A nanobody against NEDD8, edit by edit

The starting design is a nanobody that sits against a face of NEDD8, a ubiquitin-like protein, and along its C-terminal tail.

The target sequence is MLIKVKTLTGKEIEIDIDPTDKIQRIKERVEEKEGIPPSQQRLIFGGKQMGDDKPASEYSIEGGSVLHLVLALRGGL

The starting nanobody is QVQLQESGGGLVQAGGSLRLSCAASRSSISGYDMNWYRQPPGMQRELVATITKDGTTGYADSVKGRFTISRDRARNTVYLQMNSLKPEDTGVYYCNALRPVESKSGIEVYWGQGTQVTVSS

Predicted complex (target, then binder):
Amino acid sequence: MLIKVKTLTGKEIEIDIDPTDKIQRIKERVEEKEGIPPSQQRLIFGGKQMGDDKPASEYSIEGGSVLHLVLALRGGL
Amino acid sequence: QVQLQESGGGLVQAGGSLRLSCAASRSSISGYDMNWYRQPPGMQRELVATITKDGTTGYADSVKGRFTISRDRARNTVYLQMNSLKPEDTGVYYCNALRPVESKSGIEVYWGQGTQVTVSS
């Protein structure tokens, strides 16, 4: 199914996924297109920040869904 | 709706320091993740620092150890302390507030108008 990932600056990226794909897979596809490491990505849908190990179907993501990409930074190690 | 206004930018020599302020009005910044972005001349806007609603901070590698983000909830203000400034830190600095919301949009996002920082060699 085709979904869209939208950045805070308004850029939209189309990604083809399966409902059983984990959110981590979506982040990997974003990295392939935009060069943003998954560790720096927050994906938000339906008002929830989605967990990496959860399937897209857990969040009711379907064809034509728009996910919001927000960049994240981690504190020093 | 949150309204954000940055201040504290200016011209500074390399090695100098500046403190940016982001004053919020019309709503509390409680419940929002707050961010600083910058846009260097001729480049895309990049994330510099973040402070989550729970108080966790993060920094871009290019500024780690030199910049510190903080929040004063009583003053409804976020700060960016910038030390050991380099010419590469030159750009427009933007304050940003965001939170997920249960709505069709799924997210609330607010931006300030930006404050110019110029670091001369």

Numbering runs sequentially along each chain rather than following an antibody scheme. Every structure and outcome here is a computed prediction, not a laboratory measurement.

The binder's CDR3 loop covers the target's hydrophobic strand residues: Leu98 lies on Val70, Pro100 on Ile44 and neighboring Gly47, and Ile107 on His68. Binder Val109 and Trp111 meet target Leu8, and Asp33 in CDR1 forms a salt bridge with target Arg42. Along the tail, binder Leu47 touches Leu71 and Leu73, while Thr50 also meets Leu73.

The first mutant carries S105L, and the predicted verdict is neutral for binding. This CDR3 position hydrogen-bonds to target His68 through its backbone, which leucine does just as serine did. Elsewhere, binder Arg45 settles against target Thr9.

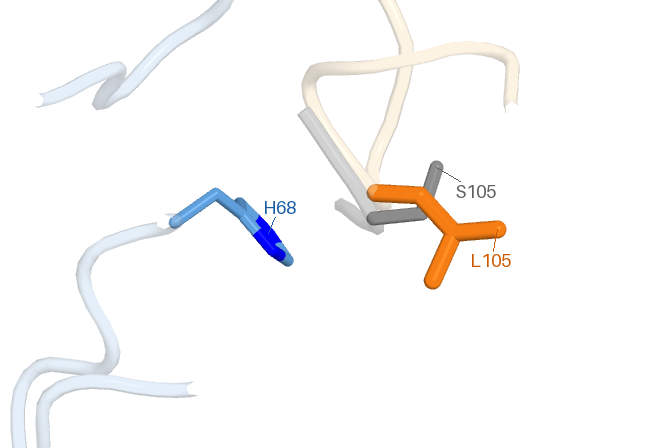
S105L beside target His68, with the old side chain in gray, the new one in orange and target residues in blue. Each close-up shows one of several predicted models, with close polar atoms joined by dashes; a bond that most other predictions lack is treated as absent in the text.

The interaction made by G58D is predicted to keep about the strength of the working design. In CDR2, glycine only grazes the tail, whereas aspartate lies against target Leu73 and Arg74, forming a salt bridge with Arg74 and a hydrogen bond to its backbone. The charges suit each other, but exposed ion pairs compete with water and often add little.

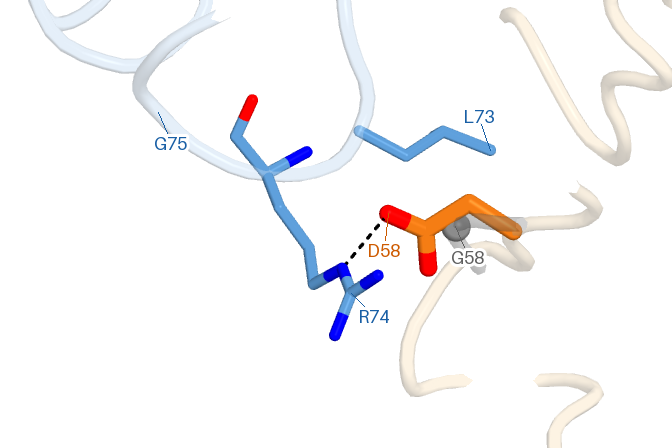
G58D with target Leu73, Arg74 and Gly75.

With L98P+E102Q+S105N, predicted affinity falls sharply. No reliable pose emerges, so new contacts cannot be read. Proline removes the leucine that covered target Val70 and constrains the CDR3 backbone, making it a plausible culprit, though the edits are not separated.

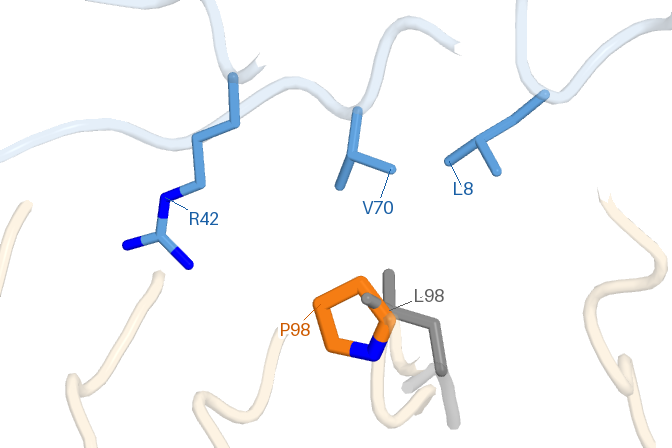
L98P with target Leu8, Arg42 and Val70.

Judged against the working design, the E102P mutant's modelled hold is neither firmer nor looser. The CDR3 glutamate only brushes target Gly46 and Gly47, and proline only brushes Gly47, so little is traded.

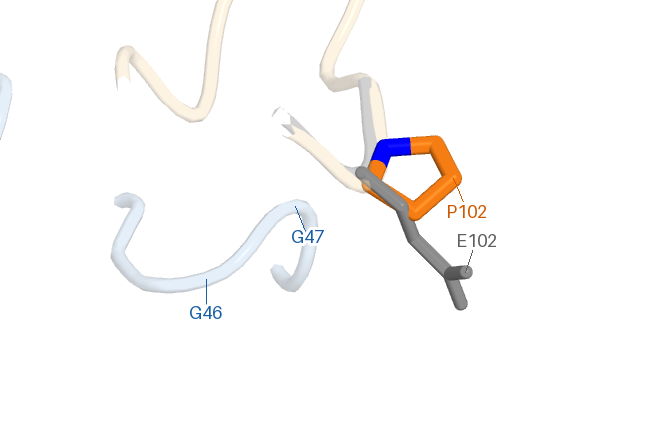
E102P near target Gly46 and Gly47.

The next mutant carries P100L+S105L, which is predicted to stabilize binding and becomes the working design. Leu100 covers target Ile44 and Gly47 as proline did, and Leu105 retains the backbone bond to His68. Since S105L alone was neutral, the likely contributor is Leu100, whose longer side chain may fit the hydrophobic surface better, although the pair could act together.

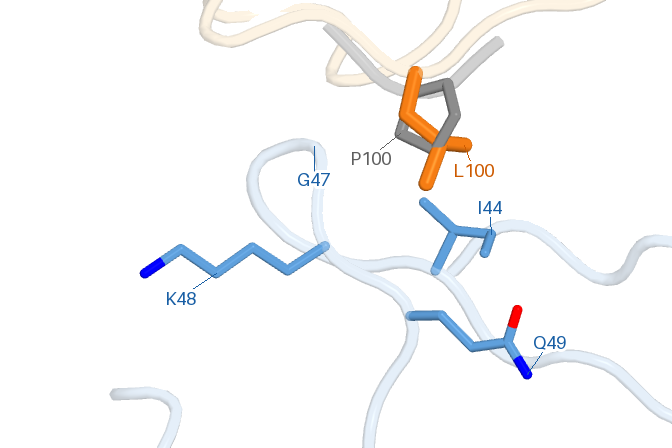
P100L with target Ile44, Gly47, Lys48 and Gln49.

The interaction made by L100N+L105Q is predicted to lose strength against the working design. Asn100 still meets target Ile44 and Gly47, and Gln105 keeps the backbone bond to His68. With the same partners, the probable cost is chemical: a polar amide is a poor cover for Ile44. The glutamine may contribute too.

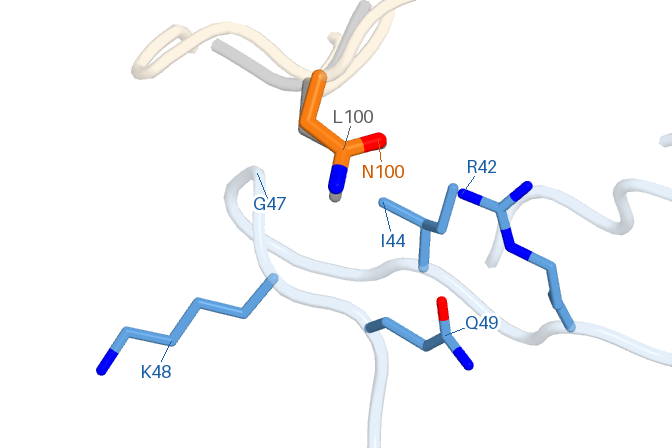
L100N with target Arg42, Ile44, Gly47 and Gln49.

With T57M, predicted affinity stays about where it was. Thr57 in CDR2 makes a backbone-to-backbone hydrogen bond with target Gly75, while methionine merely skims Arg74. That bond to the tail appears dispensable.

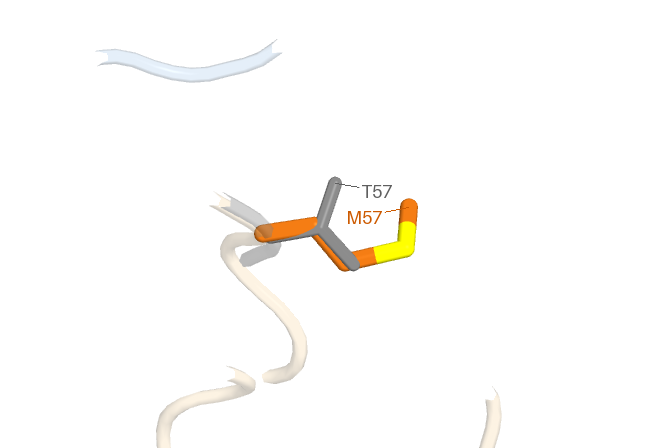
T57M, with no target residue close enough to be drawn.

Compared with the working design, T56I+G58D+E102P has a firmer modelled hold, and all three edits are carried forward. Position 56 in CDR2 has no steady target contact before or after. Asp58 lies on target Leu73 and Arg74 and forms a salt bridge with the arginine, while Pro102 reaches target Lys48. Binder Leu105 trades its His68 bond for contact with Gly46, Leu100 leaves Gly47, and Thr50 leaves Leu73. Binder Lys64 also comes near the like-charged Arg74. G58D and E102P were each neutral earlier, so their value may depend on each other, on Ile56 or on the new leucines.

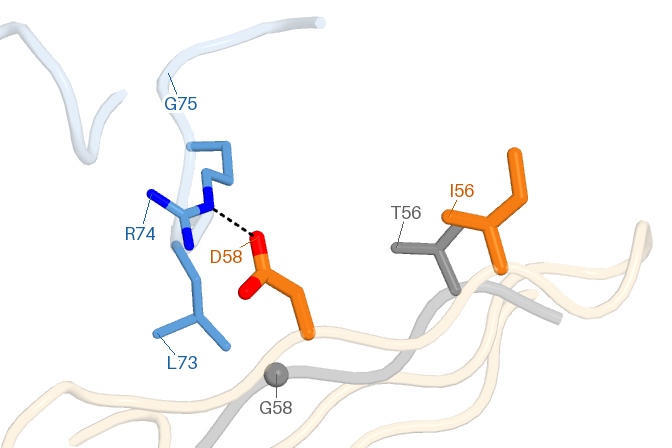
G58D and T56I with target Leu73, Arg74 and Gly75.

The next mutant carries Y59K+L98E+G106R, and the predicted verdict is destabilizing for binding. The nanobody adopts a different pose, in which Glu98 abandons target Val70 to lie against Arg74 and hydrogen-bond to its backbone. Lys59 in CDR2 grazes target Leu77 instead of Leu73, and Arg106 in CDR3 grazes Val70 instead of Gly46 and Gly47. Charges introduced beside a hydrophobic patch plausibly disfavor the original arrangement.

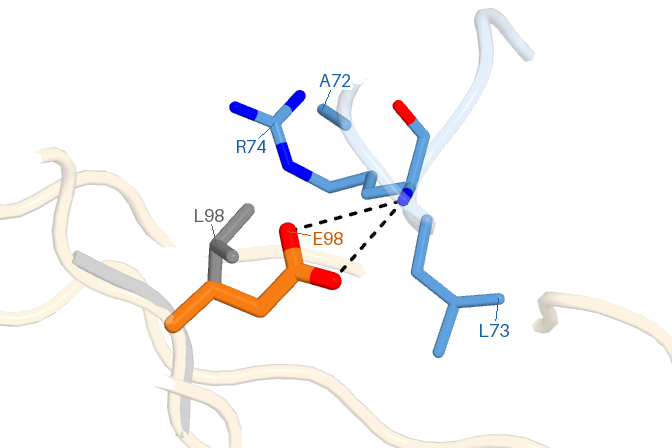
L98E with target Ala72, Leu73 and Arg74, the old binder laid onto the new pose.

The interaction made by P102E is expected to lose strength against the working design. Restoring glutamate gives up the contact with target Lys48, despite their opposite charges. Binder Leu100 and Leu105 return to their earlier contacts, and Asp58 loses its salt bridge. This single reversal shows that Pro102 matters in this background, perhaps because its ring holds CDR3 in a useful shape.

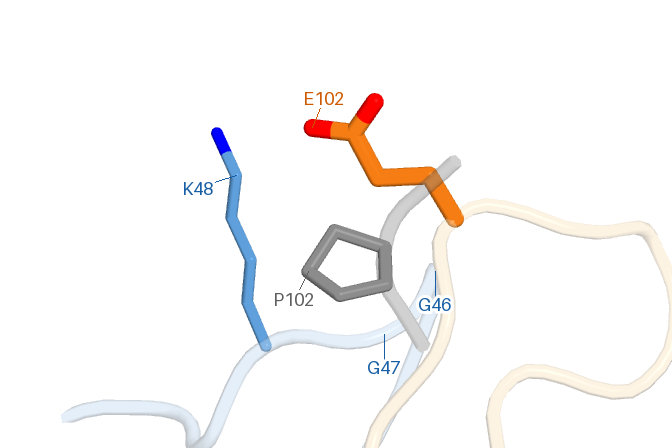
P102E with target Gly46, Gly47 and Lys48.

With D58E+Y59D+V101E, predicted affinity is essentially unchanged. Glu58 keeps target Leu73 but loses Arg74, salt bridge included, and binder Pro102 leaves Lys48. Positions 59 and 101 remain at the fringes of target Leu73 and Gly47, where water can probably accommodate the charges. Neither lost contact seems essential.

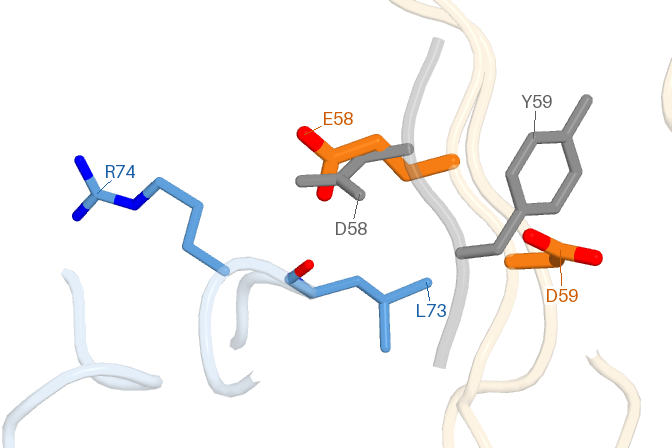
D58E and Y59D with target Leu73 and Arg74.

Against the working design, the modelled hold of G106L+I107F is far looser. Ile107 rests on target Ile44 and His68; phenylalanine reaches Leu8 and Val70 as well, but binder Leu98 loses Val70. Leu106 hardly touches target Gly47. Wider contact need not mean better fit: the ring may crowd its neighbors, or the loop may need glycine's flexibility.

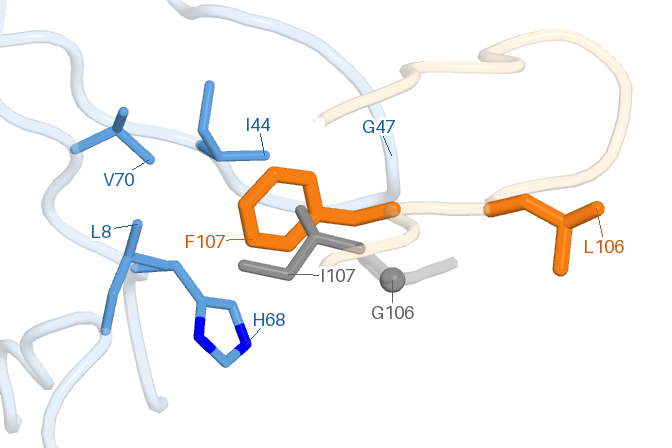
I107F and G106L with target Leu8, Ile44, Gly47, His68 and Val70.

The next mutant, L105Y+G106H+I107F, is predicted to be strongly destabilizing for binding. Tyr105 keeps the contact with target Gly46, and His106 is marginal near Gly47. Phe107 now meets Leu8 and His68 but misses Ile44, and binder Pro102 leaves Lys48. This stretch seems ill suited to bulk, although no single edit can be blamed.

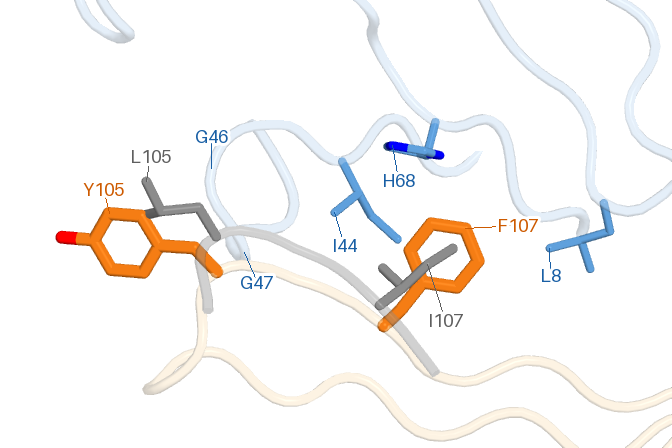
I107F and L105Y with target Leu8, Ile44, Gly46, Gly47 and His68.

The interaction made by P102T+I107L is predicted to lose much of the working design's strength. Thr102 gives up target Lys48, and Leu107 keeps His68 but loses Ile44. Binder Leu98 gains Leu8 and Leu105 swaps Gly46 for its His68 bond, apparently without compensating. A less constrained loop and poorer coverage of Ile44 could both contribute.

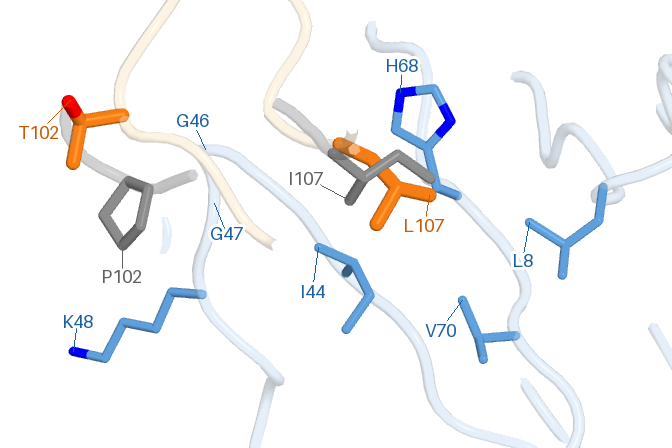
I107L and P102T with target Ile44, Gly47, Lys48 and His68.

With D33E, predicted affinity rises, and this mutant becomes the working design. By this stage, Asp33 in CDR1 has only a glancing contact with target Arg42. Glutamate, one carbon longer, restores the salt bridge, and binder Thr50 regains Leu73. As the charge is unchanged, extra reach is the likely explanation.

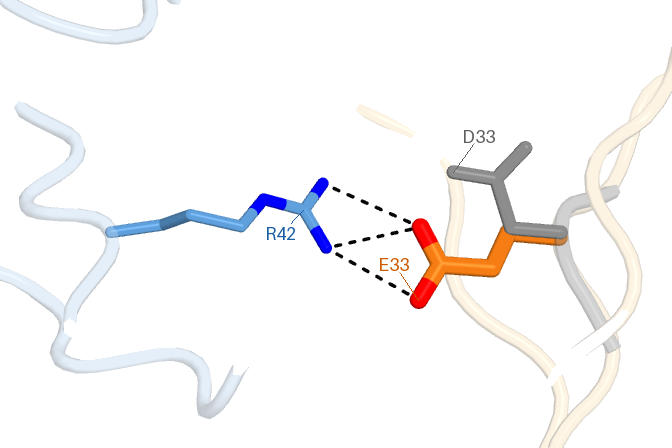
D33E with target Arg42.

Judged against this working design, Y59G+P102L+G106A has a much looser modelled hold. Leu102 keeps target Lys48 but loses the Gly47 contact that proline now makes, while positions 59 and 106 stay peripheral. Such small contact changes do not explain so large a drop. Altered loop shape might, since every edit adds or removes a glycine or proline.

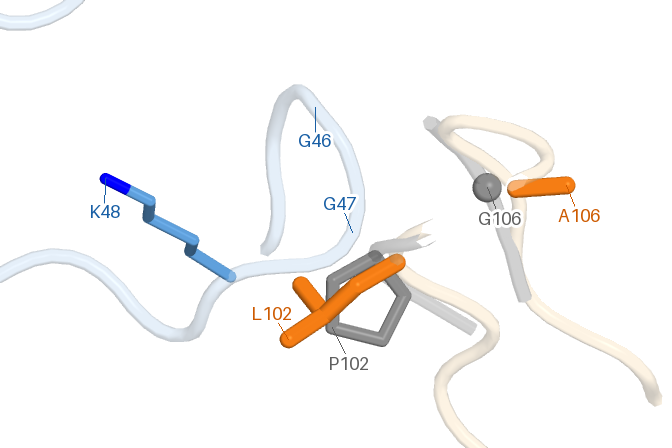
P102L and G106A with target Gly46, Gly47 and Lys48.

The next mutant carries L100R, and the predicted verdict is strongly destabilizing. Arginine still lies on target Ile44 and adds contact with Gly47, including a hydrogen bond to its backbone. However, binder Pro102 leaves Lys48 and Leu105 exchanges Gly46 for His68. A positive charge over Ile44, near target Arg42 and Lys48, probably costs more than the new bond returns.

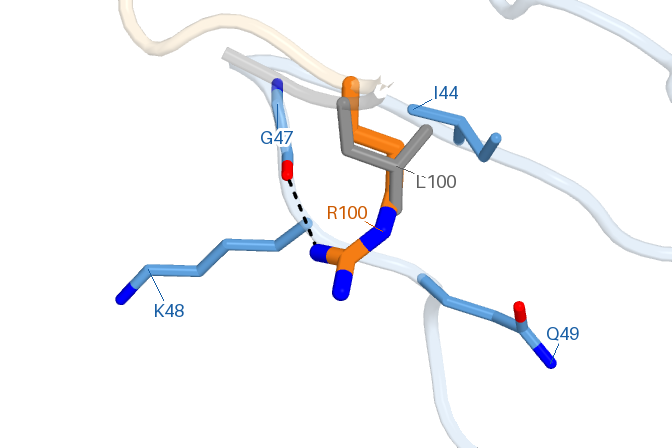
L100R with target Ile44, Gly47, Lys48 and Gln49.

The interaction made by D58N+Y59M+L105F is expected to be weaker than that of the working design. Uncharged Asn58 keeps target Leu73 but loses Arg74, and Met59 stays marginal. Phe105 trades Gly46 for the backbone bond to His68, while binder Leu100 regains Gly47 and Pro102 leaves Lys48. Either the lost charge or the shifted CDR3 could be responsible.

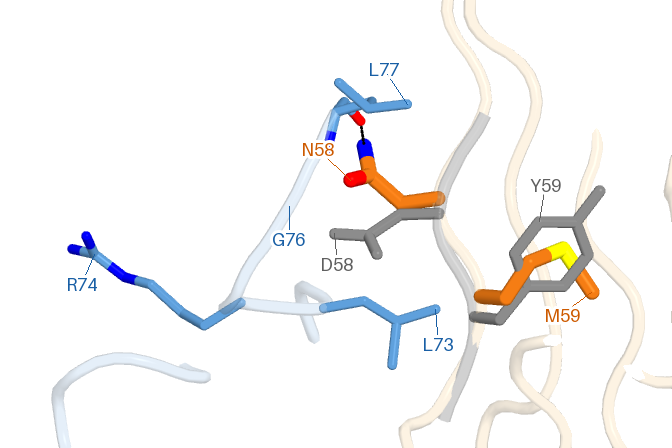
D58N and Y59M with target Leu73, Arg74, Gly76 and Leu77.

With I107L, predicted affinity falls. Leucine retains target His68 but loses Ile44, and binder Thr50 and Pro102 lose Leu73 and Lys48. The two side chains are isomers, so shape is the likely issue: isoleucine branches closer to the backbone, which seems to help it span both target residues.

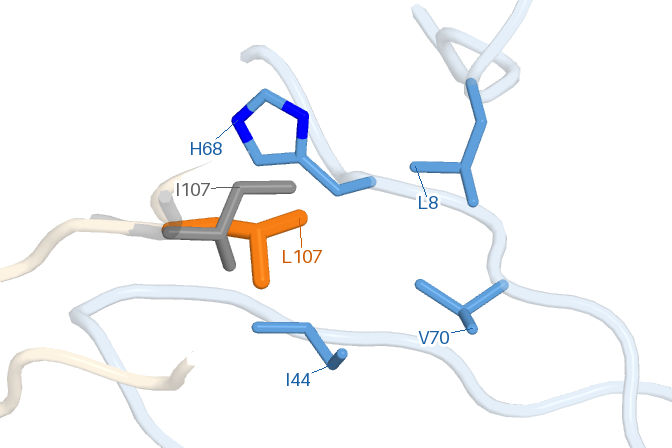
I107L with target Leu8, Ile44, His68 and Val70.

The best design overall combines D33E+T56I+G58D+P100L+E102P+S105L. It is predicted to bind far better than the start, with moderate confidence in the modelled interface.

Its sequence is QVQLQESGGGLVQAGGSLRLSCAASRSSISGYEMNWYRQPPGMQRELVATITKDGITDYADSVKGRFTISRDRARNTVYLQMNSLKPEDTGVYYCNALRLVPSKLGIEVYWGQGTQVTVSS

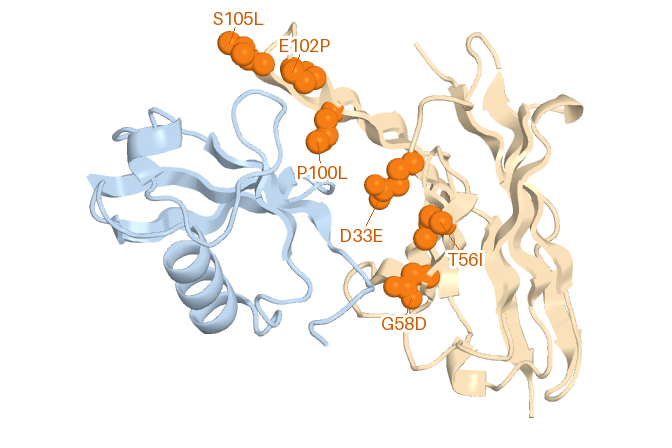
The final complex, with the target pale blue, the binder pale orange and side chains that differ from the start as orange spheres.

The predictions favor a binder that covers NEDD8's hydrophobic patch with well-fitted aliphatic side chains: Leu100 on target Ile44, Ile107 across Ile44 and His68, and Leu98 on Val70. Binder Val109 and Trp111 on Leu8, and Leu47 and Thr50 along the tail, complete the surface, though they were never varied. At the edges, the predictions favor Glu33 reaching target Arg42, and Pro102 against Gly47 and Lys48. An acidic residue at binder position 58 suits the tail near Leu73 and Arg74, though its salt bridge does not persist in the final model. Binder positions 57 and 101 appear tolerant, and 105 accepts serine or leucine.

The predictions disfavor polar or charged side chains over target Ile44, leucine at binder position 107, and replacing Pro102 once the loop is built around it. Replacing Leu98 or Gly106, or putting an aromatic ring at 105 or 107, also looks risky, although those edits were seen only in combinations.